# Swapping side chains on a minibinder for an ArsR-type domain

The target is an HTH arsR-type domain-containing protein from the Microgenomates group.

Target sequence: MSFFLKILSEENRLRLLKELSKKENCVCDLVKSTKLSQSLISHHIADLKDFGLIKGREVGPRTYYSLTRKGQKVVQILGEVEV

Starting binder sequence: QNSSKKEKTKNFLLSLVATLIKKAKKKGKLSKEEIAKKVRELMDIFSDDVDVDEAEEALEEKLKEAEQ

Modelled complex:
Amino acid sequence: MSFFLKILSEENRLRLLKELSKKENCVCDLVKSTKLSQSLISHHIADLKDFGLIKGREVGPRTYYSLTRKGQKVVQILGEVEV
Amino acid sequence: QNSSKKEKTKNFLLSLVATLIKKAKKKGKLSKEEIAKKVRELMDIFSDDVDVDEAEEALEEKLKEAEQ
């Protein structure tokens, strides 16, 4: 069961990367587009930052996230398979 | 702390490879050789963040699954 939940959690991180490839997003934007909870998204954002795939830009009370070049390469490689 | 981060990064890399293989098999468009090339590209992105020998062994198992 916990292994299955880890797999689903990893798929959620990939969904977030895909949304971030479309545009810069704050957490509230990602809640709307993915229907994942804010706490789950915040956890994955922390992991994606640690992996070097996303970066944050502070704008007032919000942080907007975008892909780093490393994050762009990952999304590109996975997208090439889908084409 | 660094070894924990390396293990998390290796697990994330393995999940990316699993996703890649799953999508490639669903599409039926990529040869084993082309899949191996893309797996290498993913590994290269994270090479400074993982134990390369451990990652290569785990990735080789994933590539065998792509054959079968």

All structures and binding effects here are model predictions, and experiments might show something different.

## 1. K5E + L42V

In the starting binder, our first baseline, K5 on helix 1 hydrogen-bonds to the backbone of target D50, and L42 on helix 2 rests against target I77. The variant ranks worse. V42 still reaches I77, but E5 has no lasting partner. Glutamate cannot replace lysine as a hydrogen-bond donor and may be repelled by D50, though the smaller valine could also contribute.

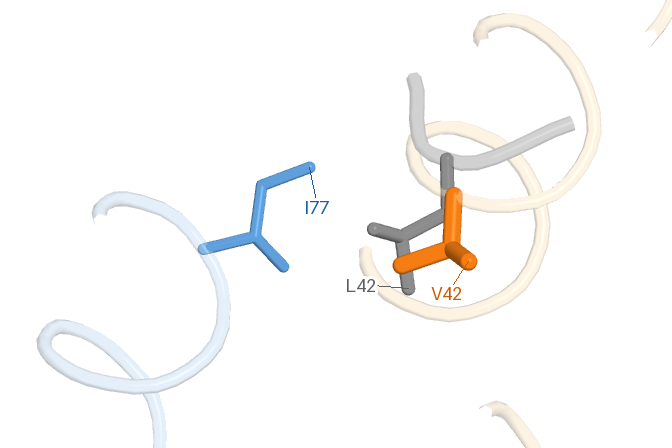
L42V beside target I77, with the old side chain in gray, the new one in orange and target residues in blue. These views use one predicted model apiece and draw its polar contacts as dashes; the text counts only contacts that most of the models share.

## 2. K23L + L42A

K23, on helix 1, lies against target V81 and E82 and forms a salt bridge with the latter, while L42 contacts target I77. These swaps are expected to hurt. L23 only grazes target L78, V81 and E82, and A42 hardly reaches I77. A few new contacts appear elsewhere, apparently too little to offset the lost packing and charge pair.

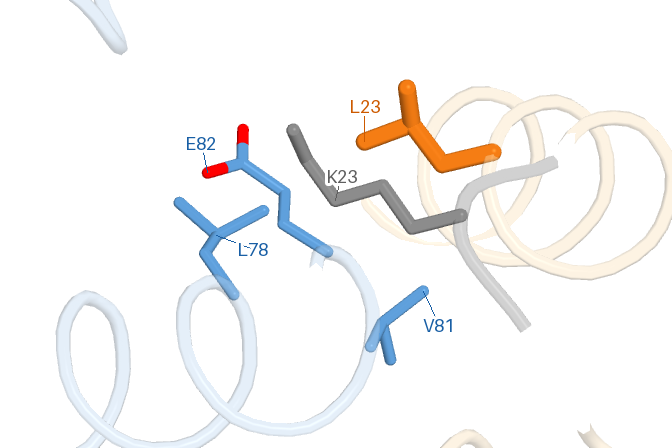
K23L with target L78, V81 and E82.

## 3. I45E + F46V

On helix 2, I45 sits against target K70, K73 and V74, and F46 against target L53 and V74. The calculation strongly disfavors the pair. It yields no reliable binding arrangement, so there are no new contacts to interpret. Adding a charge and removing a ring at one largely nonpolar patch plausibly disrupts its packing.

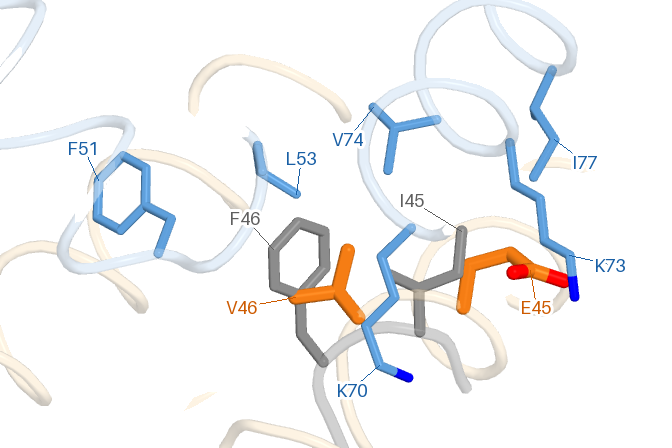
I45E + F46V among target L53, K70, K73 and V74.

## 4. E41D + I45L

E41, on helix 2, is close to the similarly charged target E80, and I45 touches target K70, K73 and V74. The change is predicted to be neutral, so the baseline stays. D41 brushes target I77, while L45 keeps K73 and V74. Both swaps preserve side-chain chemistry, which may explain the tolerance.

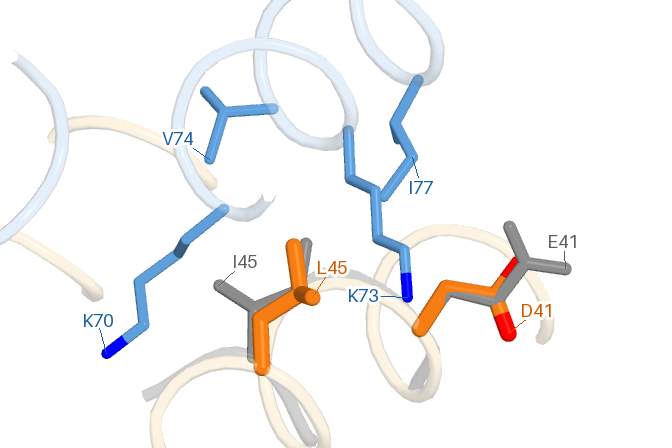
E41D + I45L with target K70, K73, V74 and I77.

## 5. L20V + A24F

On helix 1, L20 leans on target V81, which A24 only skims. This variant ranks about level with the baseline and is not kept. V20 retains the V81 contact, and F24 still scarcely meets it. The added ring seems to find little surface to cover.

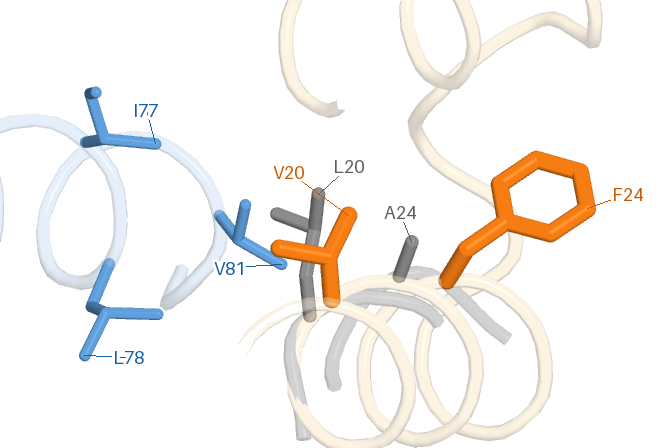
L20V + A24F near target I77, L78 and V81.

## 6. K23L + I45V

K23 contacts target V81 and is salt-bridged to target E82; I45 contacts target K70, K73 and V74. The predicted effect is positive, and both swaps enter the baseline.

L23 lightly touches target L14, L78, V81 and E82, while V45 keeps K70 and K73. Binder L42 gains V74, F46 gains K70, and S15 hydrogen-bonds to target R13, although two contacts from helix 1 disappear. The smaller valine may let its neighbors settle closer. K23L also appeared in variant 2, so L42A may have been the liability there, but neither swap here is tested alone.

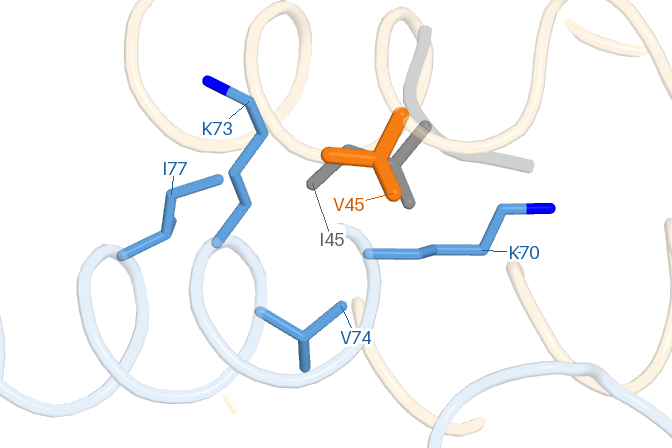
I45V with target K70, K73, V74 and I77.

## 7. E41N + F46L

In the new baseline, E41 touches target I77 near target E80, and F46 spans target L53, K70 and V74. The variant ranks far worse. N41 keeps I77, but L46 holds only K70, and helix 1 loses contacts with target R13 and F51. Removing a like charge ought to be harmless, so the missing aromatic ring is the likelier cause.

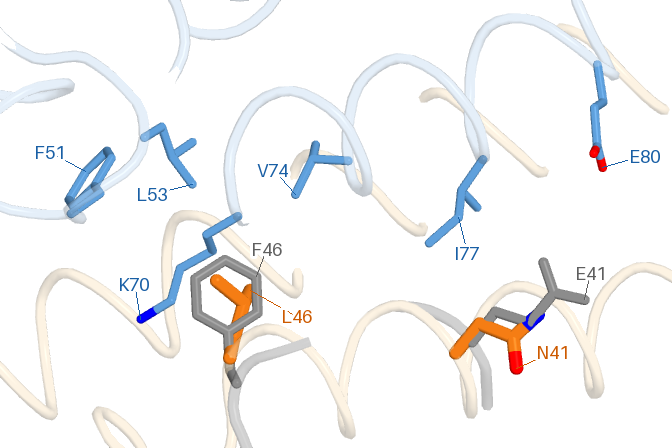
E41N + F46L with target L53, K70, V74, I77 and E80.

## 8. A24M + V45Y

Binder A24 has only a glancing contact with target V81, whereas V45 nestles against target K70 and K73. The swaps are predicted to be highly deleterious, and no dependable complex emerges. Since position 24 accepted phenylalanine in variant 5, suspicion falls on tyrosine, which may be too bulky for position 45.

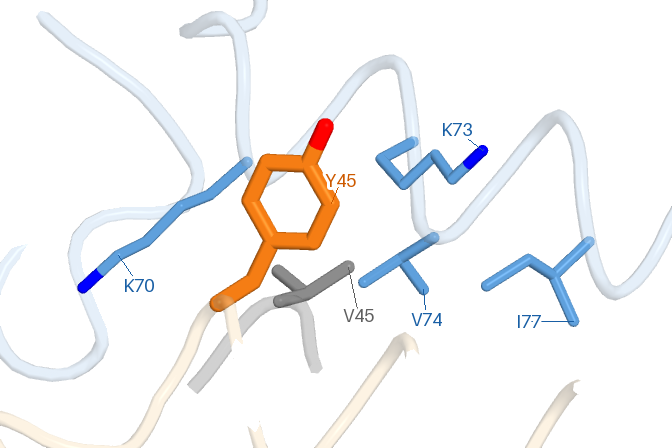
V45Y with target K70, K73, V74 and I77.

## 9. F12A + K38M

F12, on helix 1, covers target R13, F51 and L53. K38, on helix 2, lies along target I77 and V81 and pairs with target E80. The predicted effect is strongly negative. A12 reaches only F51, and M38 keeps the packing but cannot form the salt bridge. Losing either the ring or the charge could be costly, and new contacts elsewhere evidently do not compensate.

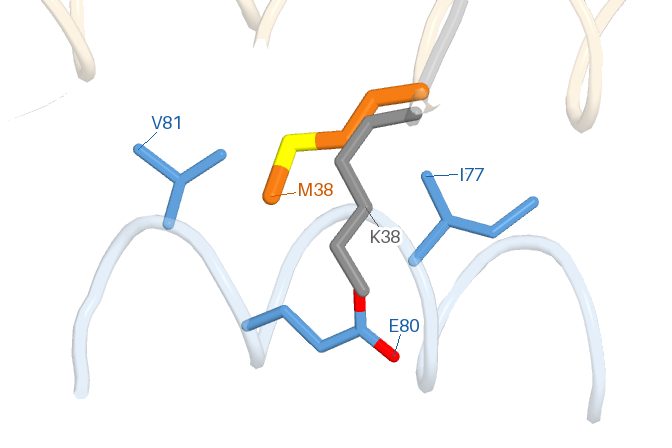
K38M with target I77, E80 and V81.

## 10. L16F + D49W

L16, on helix 1, meets target V74, and D49, on helix 2, forms a salt bridge with target K70. Together the swaps are expected to hurt badly. F16 now touches target R13, L17, L53, V74 and L78, while W49 lies on target F51. However, K70 loses both its salt bridge and its contact with binder F46. More contacts need not mean a better fit, and these large rings may crowd the interface.

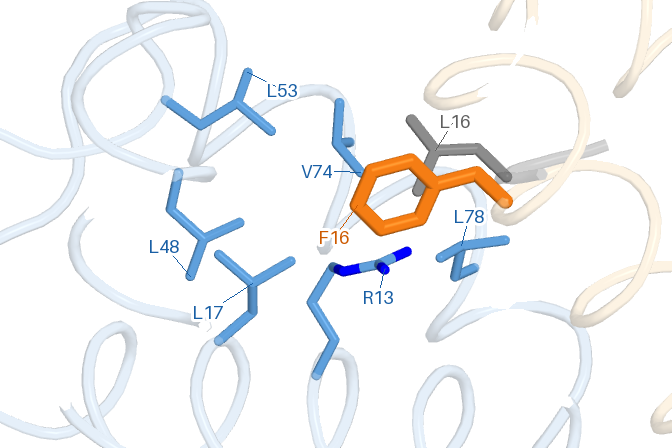
L16F among target R13, L17, L53, V74 and L78.

## 11. A18R + L30M

A18, on helix 1, has no persistent contact with the target, and L30, in the loop between the helices, touches target V81. The calculation strongly favors this variant, which becomes the baseline.

R18 lies against target E10 and forms a salt bridge with it, while M30 keeps V81. Binder K5 hydrogen-bonds to the backbone of target D50, and K27 shifts from target E82 to V83. Reaching an acidic residue from an unused position is an appealing explanation, although methionine may share the credit.

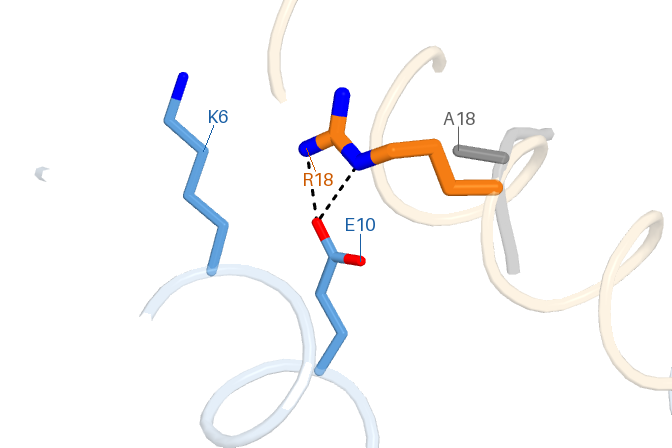
A18R with target K6 and E10.

## 12. F12L + E41M

F12 rests on target R13, F51 and L53, and E41 on target I77, near target E80. Against the updated baseline, the pair ranks much worse. M41 retains I77, but L12 no longer reaches L53. Binder T9 also loses target F51, and L23 loses target L14. Leucine may be too small to fill the ring's place.

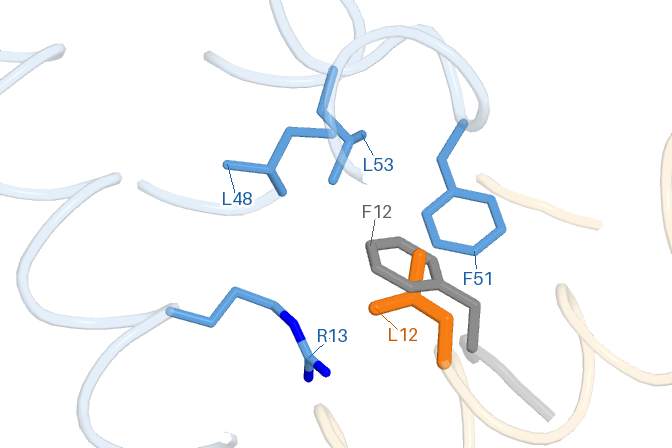
F12L with target R13, F51 and L53.

## 13. F12L + L23R

Here F12 again starts on target R13, F51 and L53, while L23 now sits firmly against target L14, L78 and E82. A strongly deleterious effect is predicted. R23 gains a salt bridge to E82 and a hydrogen bond to the L78 backbone, but leaves L14. L12 again misses L53. Because F12L recurs from variant 12, it is a likely culprit, and arginine's own effect remains unclear.

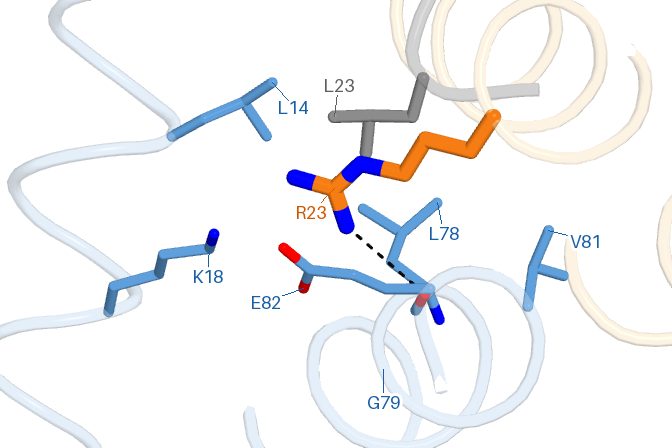
L23R with target L14, L78, V81 and E82.

## 14. R18Y + E41M

R18 is salt-bridged to target E10, and E41 contacts target I77 beside target E80. This combination is heavily disfavored by the calculation. Y18 still touches E10 and M41 still touches I77, but the salt bridge is gone, along with several contacts elsewhere. That fits a need for positive charge at 18, though E41M, shared with variant 12, could also be harmful.

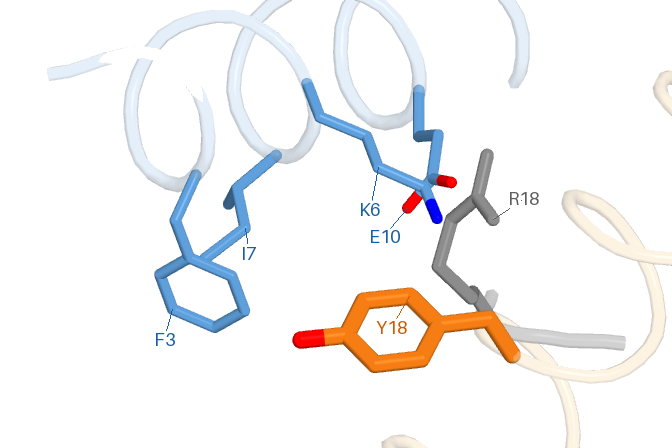
R18Y with target K6, I7 and E10.

## 15. F12M + K22H

F12 bridges target R13, F51 and L53, while K22, further along helix 1, pairs with target E11. The variant ranks far below the baseline. M12 misses L53, as leucine did, and H22 makes only a hydrogen bond to E11. A flexible chain probably replaces the ring poorly, and mostly uncharged histidine may be a weaker partner for glutamate.

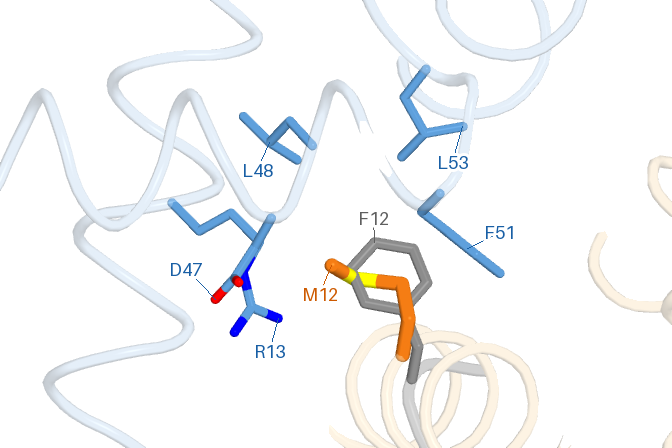
F12M with target R13, F51 and L53.

## 16. T9F + L23F

On helix 1, T9 touches target F51, and L23 touches target L14, L78 and E82. The two rings are expected to hurt considerably. F9 keeps F51, but F23 contacts target V81 and E82, leaving both leucines. Phenylalanine may not fit where leucine did, although bulk at position 9 could matter too.

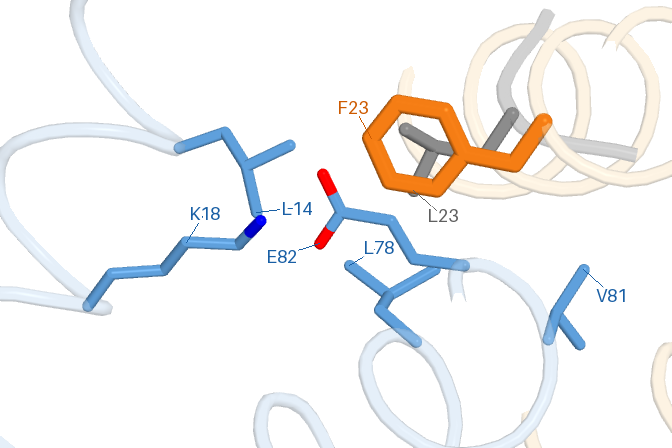
L23F with target L14, L78, V81 and E82.

## 17. L20F + L23N

L20 lies on target L78 and V81, next to L23 on target L14, L78 and E82. The predicted effect is sharply negative. F20 keeps its partners, but N23 merely brushes the surface, and binder L16 loses target V74. A short polar side chain seems ill suited to this nonpolar patch, and the larger F20 may also displace the helix.

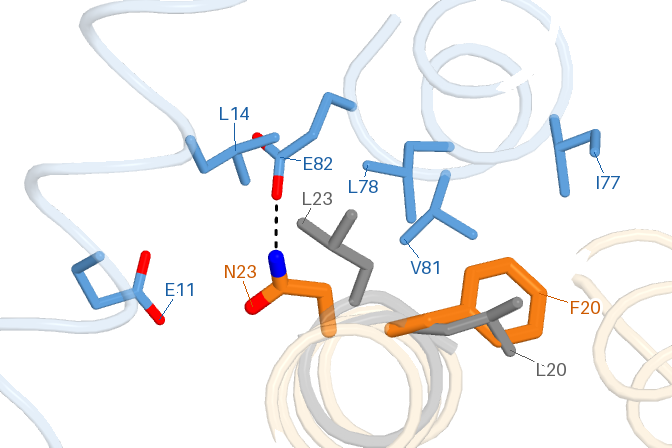
L20F + L23N with target E11, L14, L78, V81 and E82.

## 18. K22D + K27Y

K22 forms a salt bridge with target E11. K27, late in helix 1, touches the terminal target residue V83 and hydrogen-bonds to its backbone. The variant ranks worse. D22 ends up near the acidic target E10, while Y27 moves onto target E82 without the hydrogen bond. Trading attraction for repulsion probably contributes, as may the loss of V83.

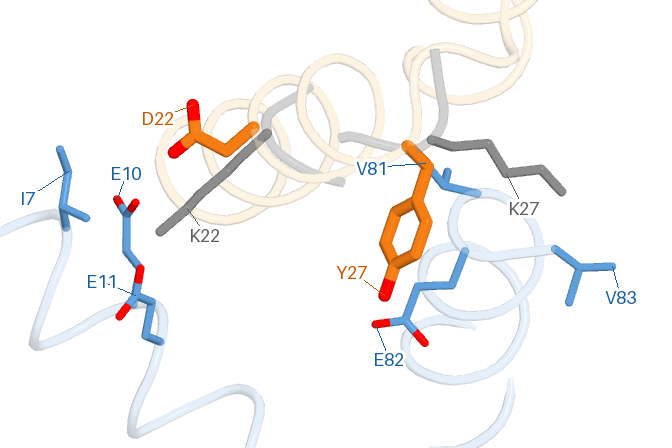
K22D + K27Y with target E10, E11, E82 and V83.

## 19. F12Y + R18I

F12 contacts target R13, F51 and L53, and R18 pairs with target E10. The calculation disfavors these swaps by a wide margin. Y12 keeps all three partners and adds E10, whereas I18 makes no stable contact. The lost salt bridge is a likely cause, but binder K8 and T9 also leave F51, so the added hydroxyl cannot be cleared.

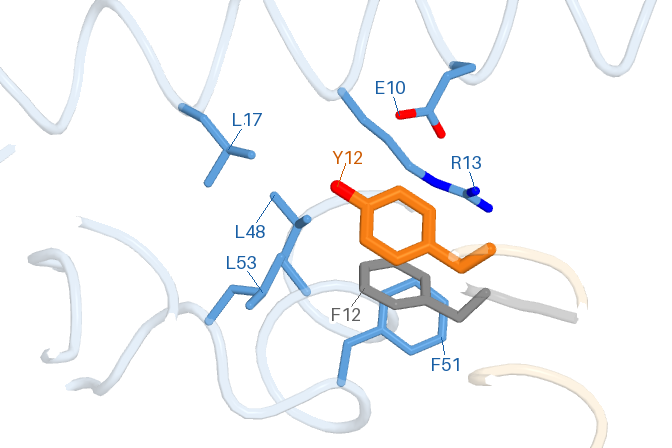
F12Y with target E10, R13, F51 and L53.

## What the predictions favor

The best design is variant 11, carrying A18R + K23L + L30M + I45V. It ranks far better than the start, and its interface is predicted with confidence.

Final binder sequence: QNSSKKEKTKNFLLSLVRTLIKLAKKKGKMSKEEIAKKVRELMDVFSDDVDVDEAEEALEEKLKEAEQ

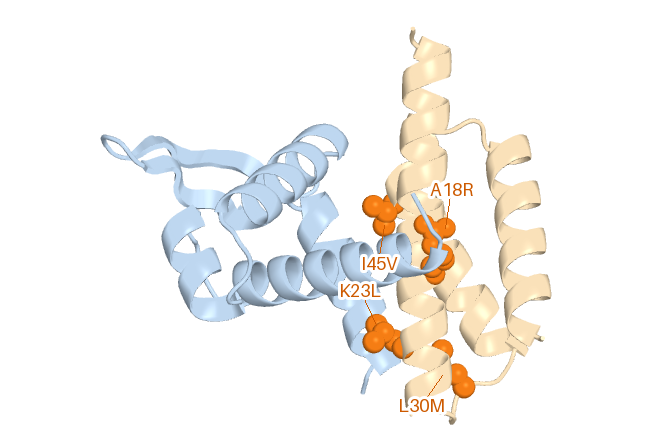
The final complex, with the target in pale blue, the binder in pale orange and side chains that differ from the start as orange spheres.

Because the swaps come in pairs, preferences at single positions are inferences. The predictions favor phenylalanine at binder positions 12 and 46, covering target F51, L53 and V74 and the neighboring R13 and K70. Aliphatic side chains suit the remaining nonpolar surface: binder L16, L20, L23, M30 and L42 lie along target L14, V74, I77, L78 and V81. Position 45 appears to want a modest aliphatic residue such as valine.

Around this core, the calculation favors complementary charges. Binder K5, R18, K22 and K38 pair with target D50, E10, E11 and E80, respectively, while binder D49 pairs with target K70 and K27 holds the target's terminal V83.

The changes to avoid, on these predictions, are shrinking the side chains at 12, 42 or 46, putting large rings at 16, 23 or 45, and removing or reversing those paired charges. Extra contacts elsewhere do not appear to repay such losses.